User: A tryptophan on a loop marks this site on a bacterial DUF4268 domain-containing protein. How does my minibinder sit there?

Target: MPAGRLARRSDPHDWNRFDNYLKTHQGYLAHWERIGFLLEDALEWRFEEDWSRITIRGRLHFRGGYSIAVDKVLEVRSIRGRCEVRTKYYAYQALRTTPDEEVRRLFRYDNDHQYTREGHPDEHHKHIVDEAGQEHVIWVGRQNWPTLHKVIDELFTLALQLDGTLWQ

Starting binder: MLEHLNRDLLAFALFVARVPLEVRDEYIERIRNSKNKEEAEKVVDEIVEKLPEVDEKKLRKTFEEIMNQ

Predicted starting complex, target first:
Amino acid sequence: MPAGRLARRSDPHDWNRFDNYLKTHQGYLAHWERIGFLLEDALEWRFEEDWSRITIRGRLHFRGGYSIAVDKVLEVRSIRGRCEVRTKYYAYQALRTTPDEEVRRLFRYDNDHQYTREGHPDEHHKHIVDEAGQEHVIWVGRQNWPTLHKVIDELFTLALQLDGTLWQ
Amino acid sequence: MLEHLNRDLLAFALFVARVPLEVRDEYIERIRNSKNKEEAEKVVDEIVEKLPEVDEKKLRKTFEEIMNQ
């Protein structure tokens, strides 16, 4: 019994107090702004009219022409005058706009059910683009699905590898 | 008193309107401790007056949505 509760409390995607979710989100984005990687937060947050869901859509823009397109839905529930949220749907699409205005796809994480298959026991997948430009879908699983902060960290690492003058 | 208002919905209203984290909880409680909507609107007026980076239109819209729940 106790182990199950400890695992759920460590899961950033499961039910969490909404004020904690907001503070955590703001703190991570502030970190990336301080580093100088995040340049613009163009995410729009909206409650649906029945107050049961929050949608988060838009882009985060980073140094070097990198961006993440975010499409996320949080479920909302009320408990004793407070709200809790959990992630129902997410899609994070990492992109780069080159100096010649060409948009290149780098990687994507999502839980879109369209990619659930035999040998892939849940909907949590990553899409990667190989050197030939071909997209591959990889199962990542419930235990490994990333927070937005981890997606930004992965993009930062990739950007440093691809762009030796990123900070110059 | 408007103590029935959900703290988290108020936090959301202030968050989307760009109210700084440092003062958010204080304003939430002042709104909840108001006698009626009119007194809470004076708190919203103060937020807009004192914090020039706040998105006034978004704040008032979201506040009205919460009050009409």

Advisor: That is the target's Trp51. The binder's first helix lays Leu9, Phe12 and Phe15 across a hydrophobic surface formed by target Trp51, Phe47, Trp45, Phe18 and Leu22, while its second helix meets target Lys23 and Gln26. All structures and outcomes here are model predictions, untested by experiment.

User: Each step mutates the parent, the best binder so far. What does Asp8Ser do?

Advisor: It is predicted to bind more weakly. Binder Asp8, in the first helix, forms a salt bridge with target Arg82 and hydrogen bonds to the target backbone at Asp19 and Cys83. Serine probably lacks the reach and charge for this, though the variant cannot be placed reliably.

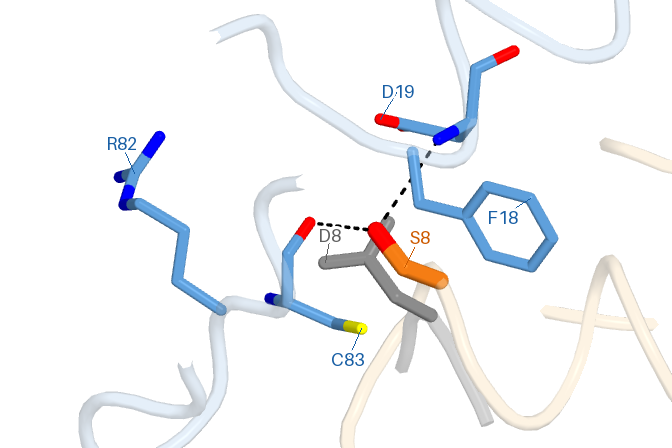
Asp8Ser, with the old side chain gray, the new one orange, and target Phe18, Asp19, Arg82 and Cys83 blue. Each close-up shows one of several predicted models, with close polar atoms joined by dashes; only those that persist from model to model count as bonds in the text.

User: And Asp8Phe/Phe15Tyr?

Advisor: This pair is predicted to bind much more weakly. Position 8 loses its carboxylate, and the ring lying against target Leu22, Gln26 and Trp45 gains a hydroxyl. No dependable structure emerges, and the two effects cannot be separated.

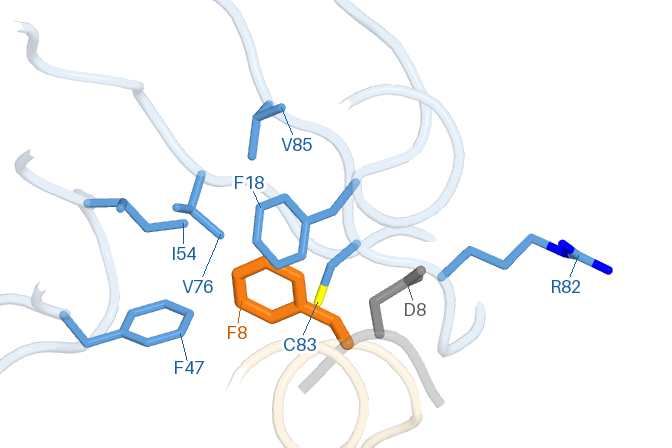
Asp8Phe among target Phe18, Phe47, Arg82 and Cys83.

User: What about Ala11Tyr/Phe12Tyr, both in the first helix?

Advisor: The prediction is that it binds more weakly. Where alanine only grazes target Leu22, Tyr11 rests against Asp19, Leu22 and Lys23. Tyr12 keeps its aromatic neighbours and hydrogen bonds to the backbone of target Trp45, but leaves Arg46, while binder Phe15 loses target Gln26. New contacts need not mean a better fit.

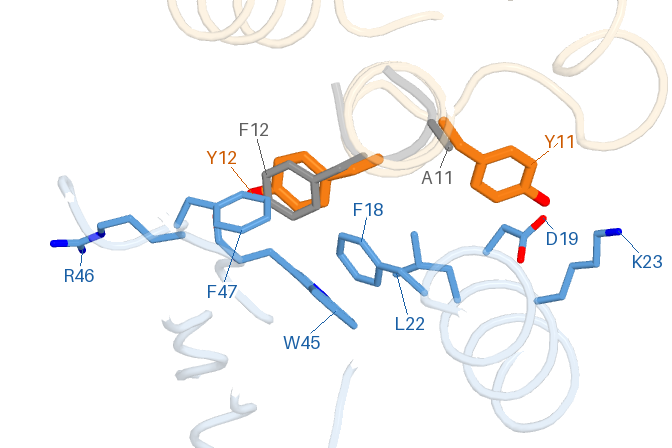
Ala11Tyr/Phe12Tyr beside target Phe18, Asp19, Leu22, Lys23, Trp45 and Phe47.

User: Arg24Trp, in the second helix?

Advisor: It is predicted to bind much more tightly, and becomes the parent. Arginine's hydrogen bond to target Gln26 gives way to an indole lying on target Leu22 and Lys23, plausibly covering the leucine and the lysine's hydrocarbon stem. Binder Phe12 also trades target Arg46 for Leu22, binder Phe15 reaches target His25, and binder Arg18 hydrogen bonds to the backbone of target Asp41.

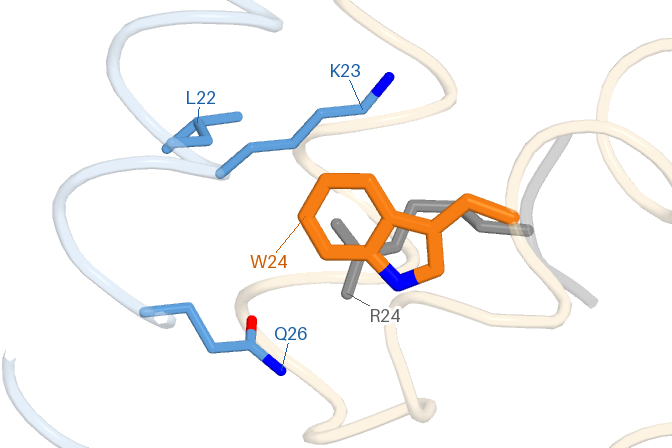
Arg24Trp with target Leu22, Lys23 and Gln26.

User: Gln69Met, at the binder's tail?

Advisor: Predicted binding is about the same, so the parent stays. Either side chain leans on target Trp51, and binder Leu9 loses touch with target Cys83.

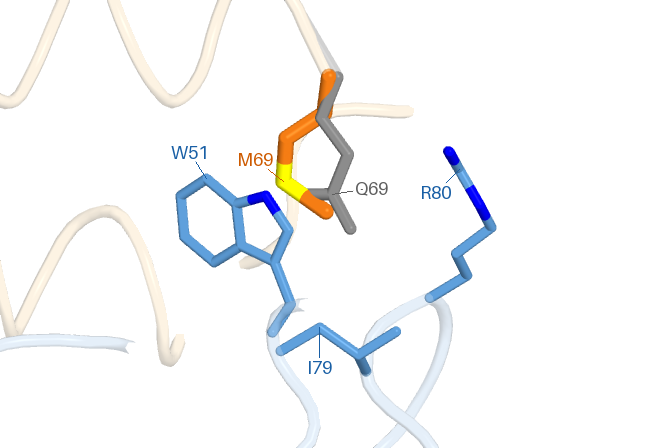
Gln69Met near target Trp51, Ile79 and Arg80.

User: How does Leu9Thr fare?

Advisor: That variant is predicted to bind much more weakly. Leucine nestles against target Phe47, Trp51 and Cys83, whereas threonine holds no lasting contact, and binder Glu65 also leaves target Trp51. Threonine seems too short and polar for this patch.

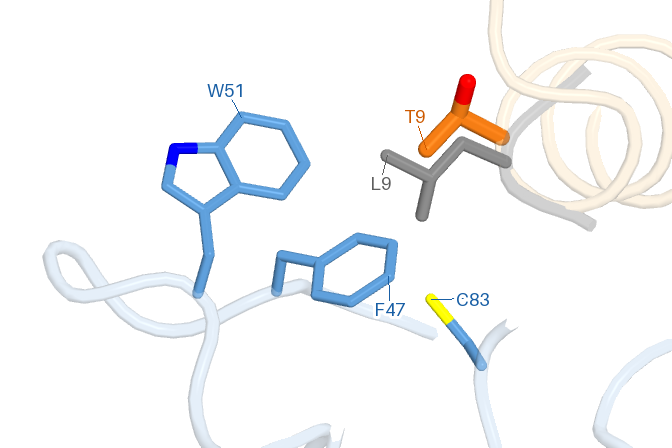
Leu9Thr with target Phe47, Trp51 and Cys83.

User: And Phe12Leu?

Advisor: With leucine, the design is predicted to bind much more weakly, and its placement is uncertain. The parent's ring sits among target Phe18, Leu22, Trp45 and Phe47, a largely aromatic cluster that a smaller, branched side chain probably fills poorly.

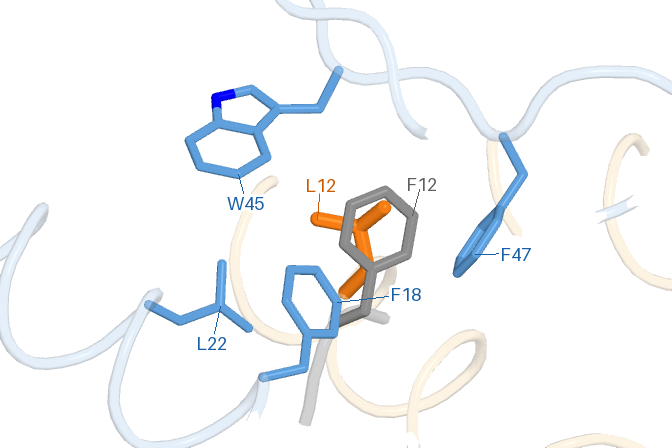
Phe12Leu among target Phe18, Leu22, Trp45 and Phe47.

User: What happens with Leu9Val?

Advisor: It is predicted to bind more weakly. Valine still touches target Phe47 and Trp51 but misses Cys83. Binder Asp8 loses its hydrogen bond to target Asp19 and its packing against Arg82, and binder Phe12 loses target Leu22. The penalty is milder than with similarly sized threonine, suggesting that both hydrophobicity and reach matter.

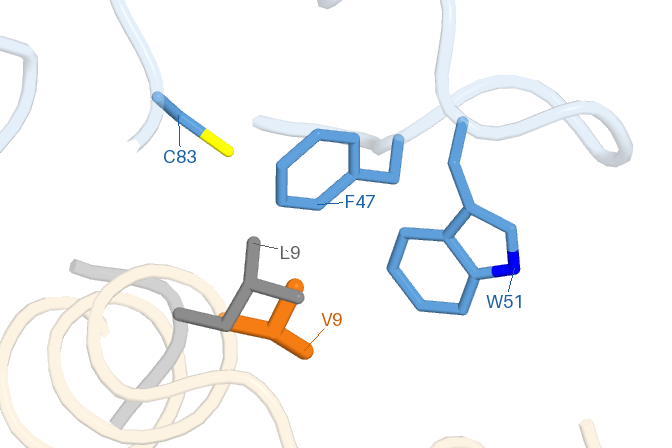
Leu9Val beside target Phe47, Trp51 and Cys83.

User: Val19Pro/Lys58Ser?

Advisor: This step yields a design predicted to bind much more weakly. In the parent, loop residue Val19 brushes target Gln26, and Lys58, in the fourth helix, forms a salt bridge with target Glu44. Proline might distort the loop, or the missing charge might matter; without a trustworthy structure, the cause stays open.

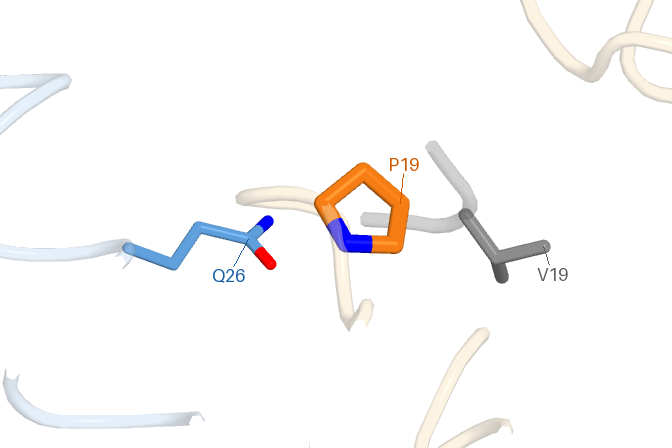
Val19Pro laid onto the parent's pose, near target Gln26.

User: What about Leu21Ile/Trp24Arg, in the second helix?

Advisor: The pair is predicted to bind much more weakly. Ile21 keeps target Lys23 but loses Gln26. Arg24 gives up target Leu22 and Lys23 for its former hydrogen bond to Gln26, and binder Phe12 loses target Leu22. Since this undoes the earlier gain, removing the tryptophan is the likely main cause.

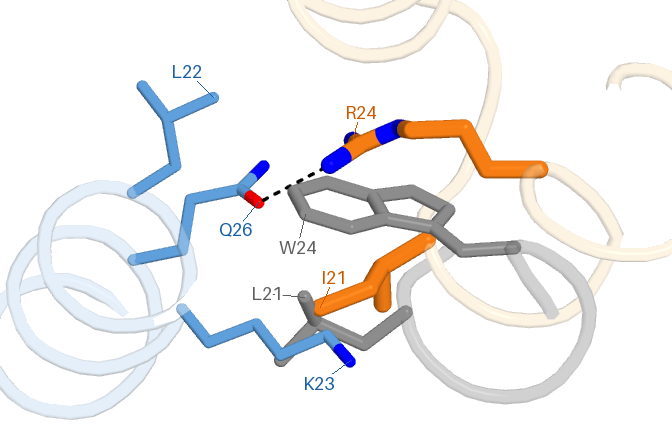
Leu21Ile/Trp24Arg with target Leu22, Lys23 and Gln26.

User: And Phe15Glu/Ile66Ala?

Advisor: It is predicted to bind much more weakly, with no settled arrangement on the target. Binder Phe15 covers target Leu22, His25, Gln26 and Trp45, while Ile66, in the binder's fourth helix, only skims target Trp51. A carboxylate may suit the former surface poorly, but alanine could also loosen the binder's own fold.

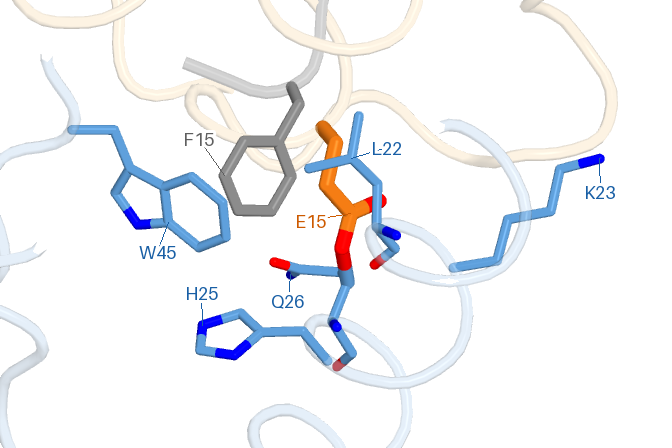
Phe15Glu among target Leu22, His25, Gln26 and Trp45.

User: What does Phe15Lys do?

Advisor: It is predicted to bind about as tightly as the parent, which is retained. Lysine still lies along target Leu22 and Trp45, hydrogen bonds to Gln26 and forms a salt bridge with Asp41. Binder Trp24 gains target Gln26, while binder Phe12 loses target Leu22. A long stem with a positive tip apparently compensates for the ring.

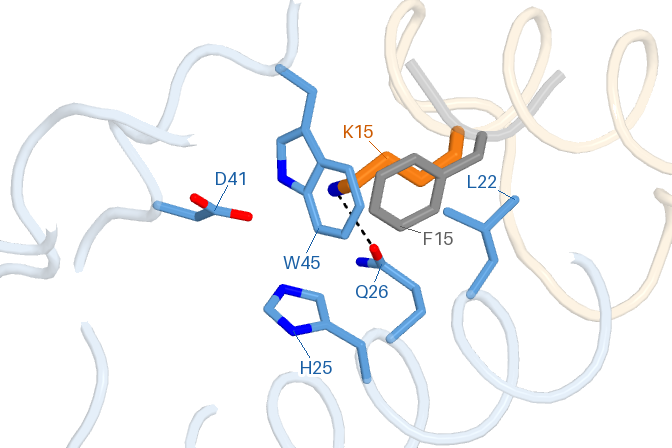
Phe15Lys with target Leu22, Gln26, Asp41 and Trp45.

User: Phe12Trp?

Advisor: This mutant is predicted to bind more tightly and is the new parent. Tryptophan meets the same target residues, Phe18, Leu22, Trp45 and Phe47, so its larger ring presumably fills the space better. Binder Ala11 gains target Asp19, although binder Arg18 and Leu21 let go of target Asp41 and Gln26, respectively.

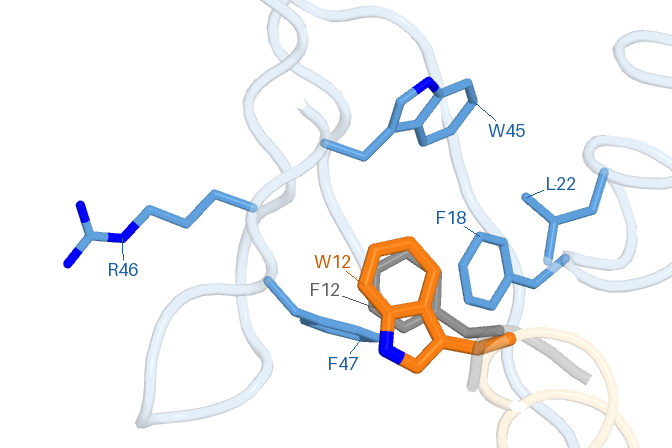
Phe12Trp among target Phe18, Leu22, Trp45 and Phe47.

User: How about Leu9Glu?

Advisor: The glutamate variant is predicted to bind much more weakly. Packing against target Phe47, Trp51 and Cys83 disappears with nothing stable in its place, probably because burying a charge there is costly.

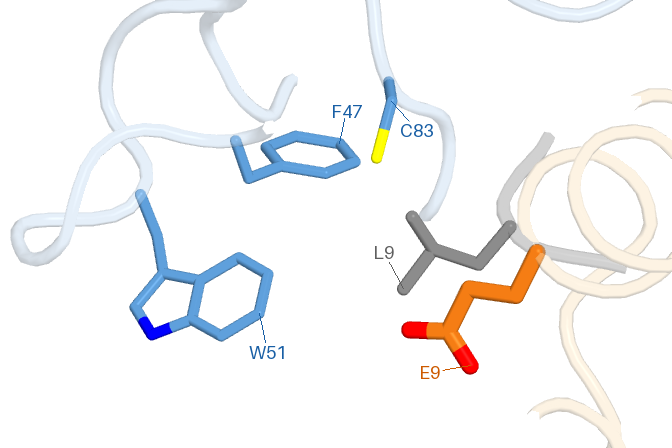
Leu9Glu near target Phe47, Trp51 and Cys83.

User: And Leu21Gln?

Advisor: Predicted binding is essentially unchanged, and leucine stays. Glutamine keeps the contact with target Lys23 and hydrogen bonds to its backbone, while the binder backbone at 19 and 21 bonds to target Gln26. Binder Leu9 loses target Cys83. The new bonds may merely replace bonds to water.

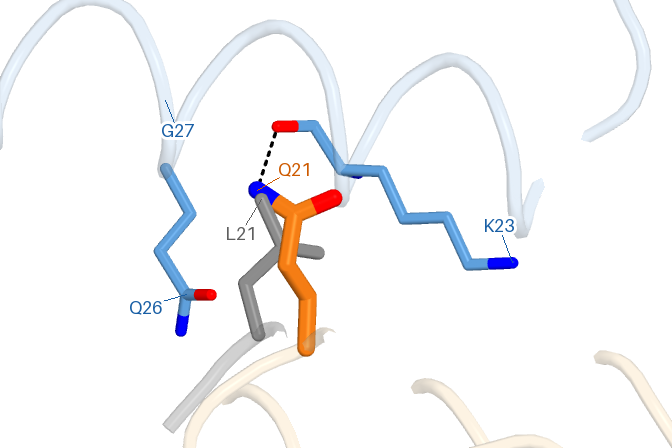
Leu21Gln beside target Lys23, Gln26 and Gly27.

User: What does Asp8Ile do?

Advisor: The result is predicted to bind much more weakly, and its position on the target is unclear. In this parent, Asp8 hydrogen bonds to the target backbone at Phe18, Asp19 and Cys83 and pairs with target Arg82. Isoleucine's side chain can do neither, and that loss seems to outweigh any relief of repulsion from target Asp19.

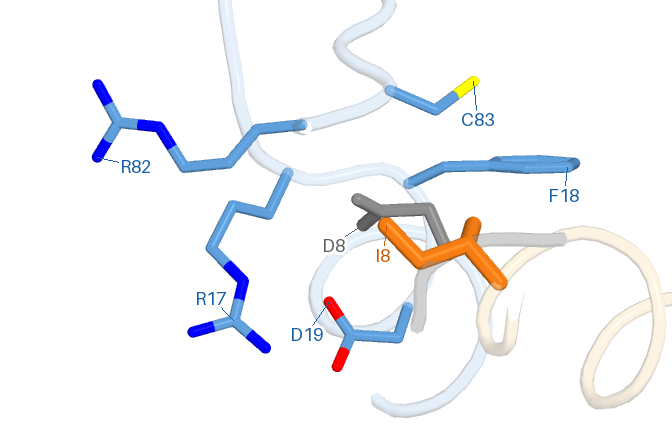
Asp8Ile among target Arg17, Phe18, Asp19, Arg82 and Cys83.

User: What about Arg7Pro/Gln69Met?

Advisor: It is predicted to bind more tightly, and both mutations are kept. Pro7 rests against target Arg82, as arginine does, and Met69 reaches target Trp51, which this parent's glutamine does not hold. Proline may steady the start of the first helix and remove repulsion from target Arg82. Gln69Met alone is neutral in an earlier parent, which points toward proline without isolating it.

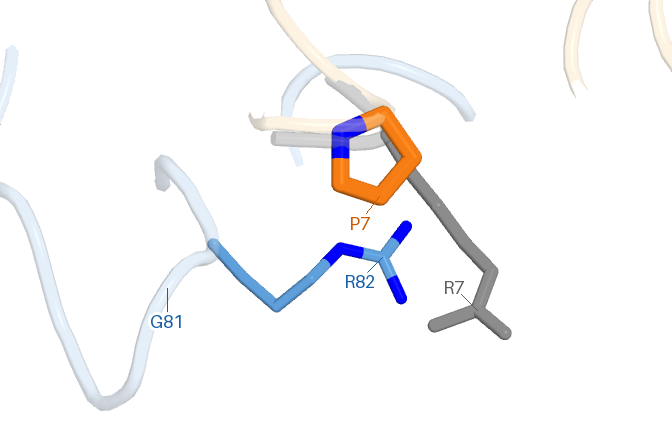
Arg7Pro beside target Gly81 and Arg82.

User: Which design is best overall?

Advisor: The one carrying Arg7Pro/Phe12Trp/Arg24Trp/Gln69Met. It is predicted to bind much more tightly than the starting binder, with a confidently modelled interface.

Final binder: MLEHLNPDLLAWALFVARVPLEVWDEYIERIRNSKNKEEAEKVVDEIVEKLPEVDEKKLRKTFEEIMNM

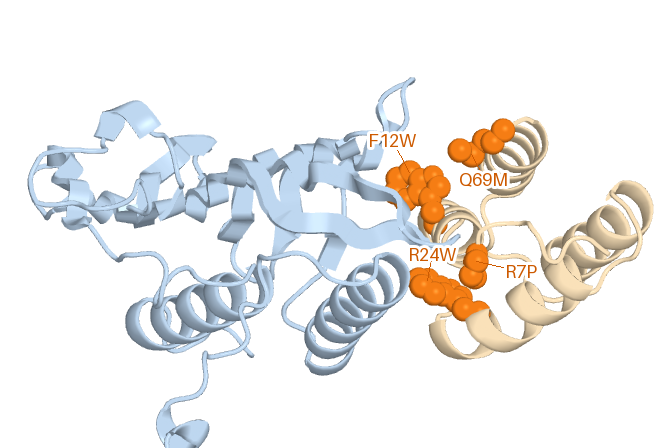
The final complex, with the target pale blue, the binder pale orange and the side chains that differ from the start as orange spheres.

User: So what does this target want from a binder?

Advisor: The predictions favor an interface carried by binder positions 8, 9, 12 and 24. Aspartate suits position 8, bonding to the target backbone and Arg82; every replacement tried fares worse. Position 9 prefers a hydrophobic side chain with leucine's reach against target Phe47, Trp51 and Cys83. Tryptophan does best at 12, among target Phe18, Trp45 and Phe47, and at 24, over target Leu22 and Lys23.

Elsewhere on the binder, position 15 accepts phenylalanine or lysine, 21 accepts leucine or glutamine, and Pro7 and Met69 help as a pair. The predictions argue against short, polar or acidic side chains at 9, leucine at 12 and arginine at 24, and against assuming that an extra hydrogen bond brings a gain.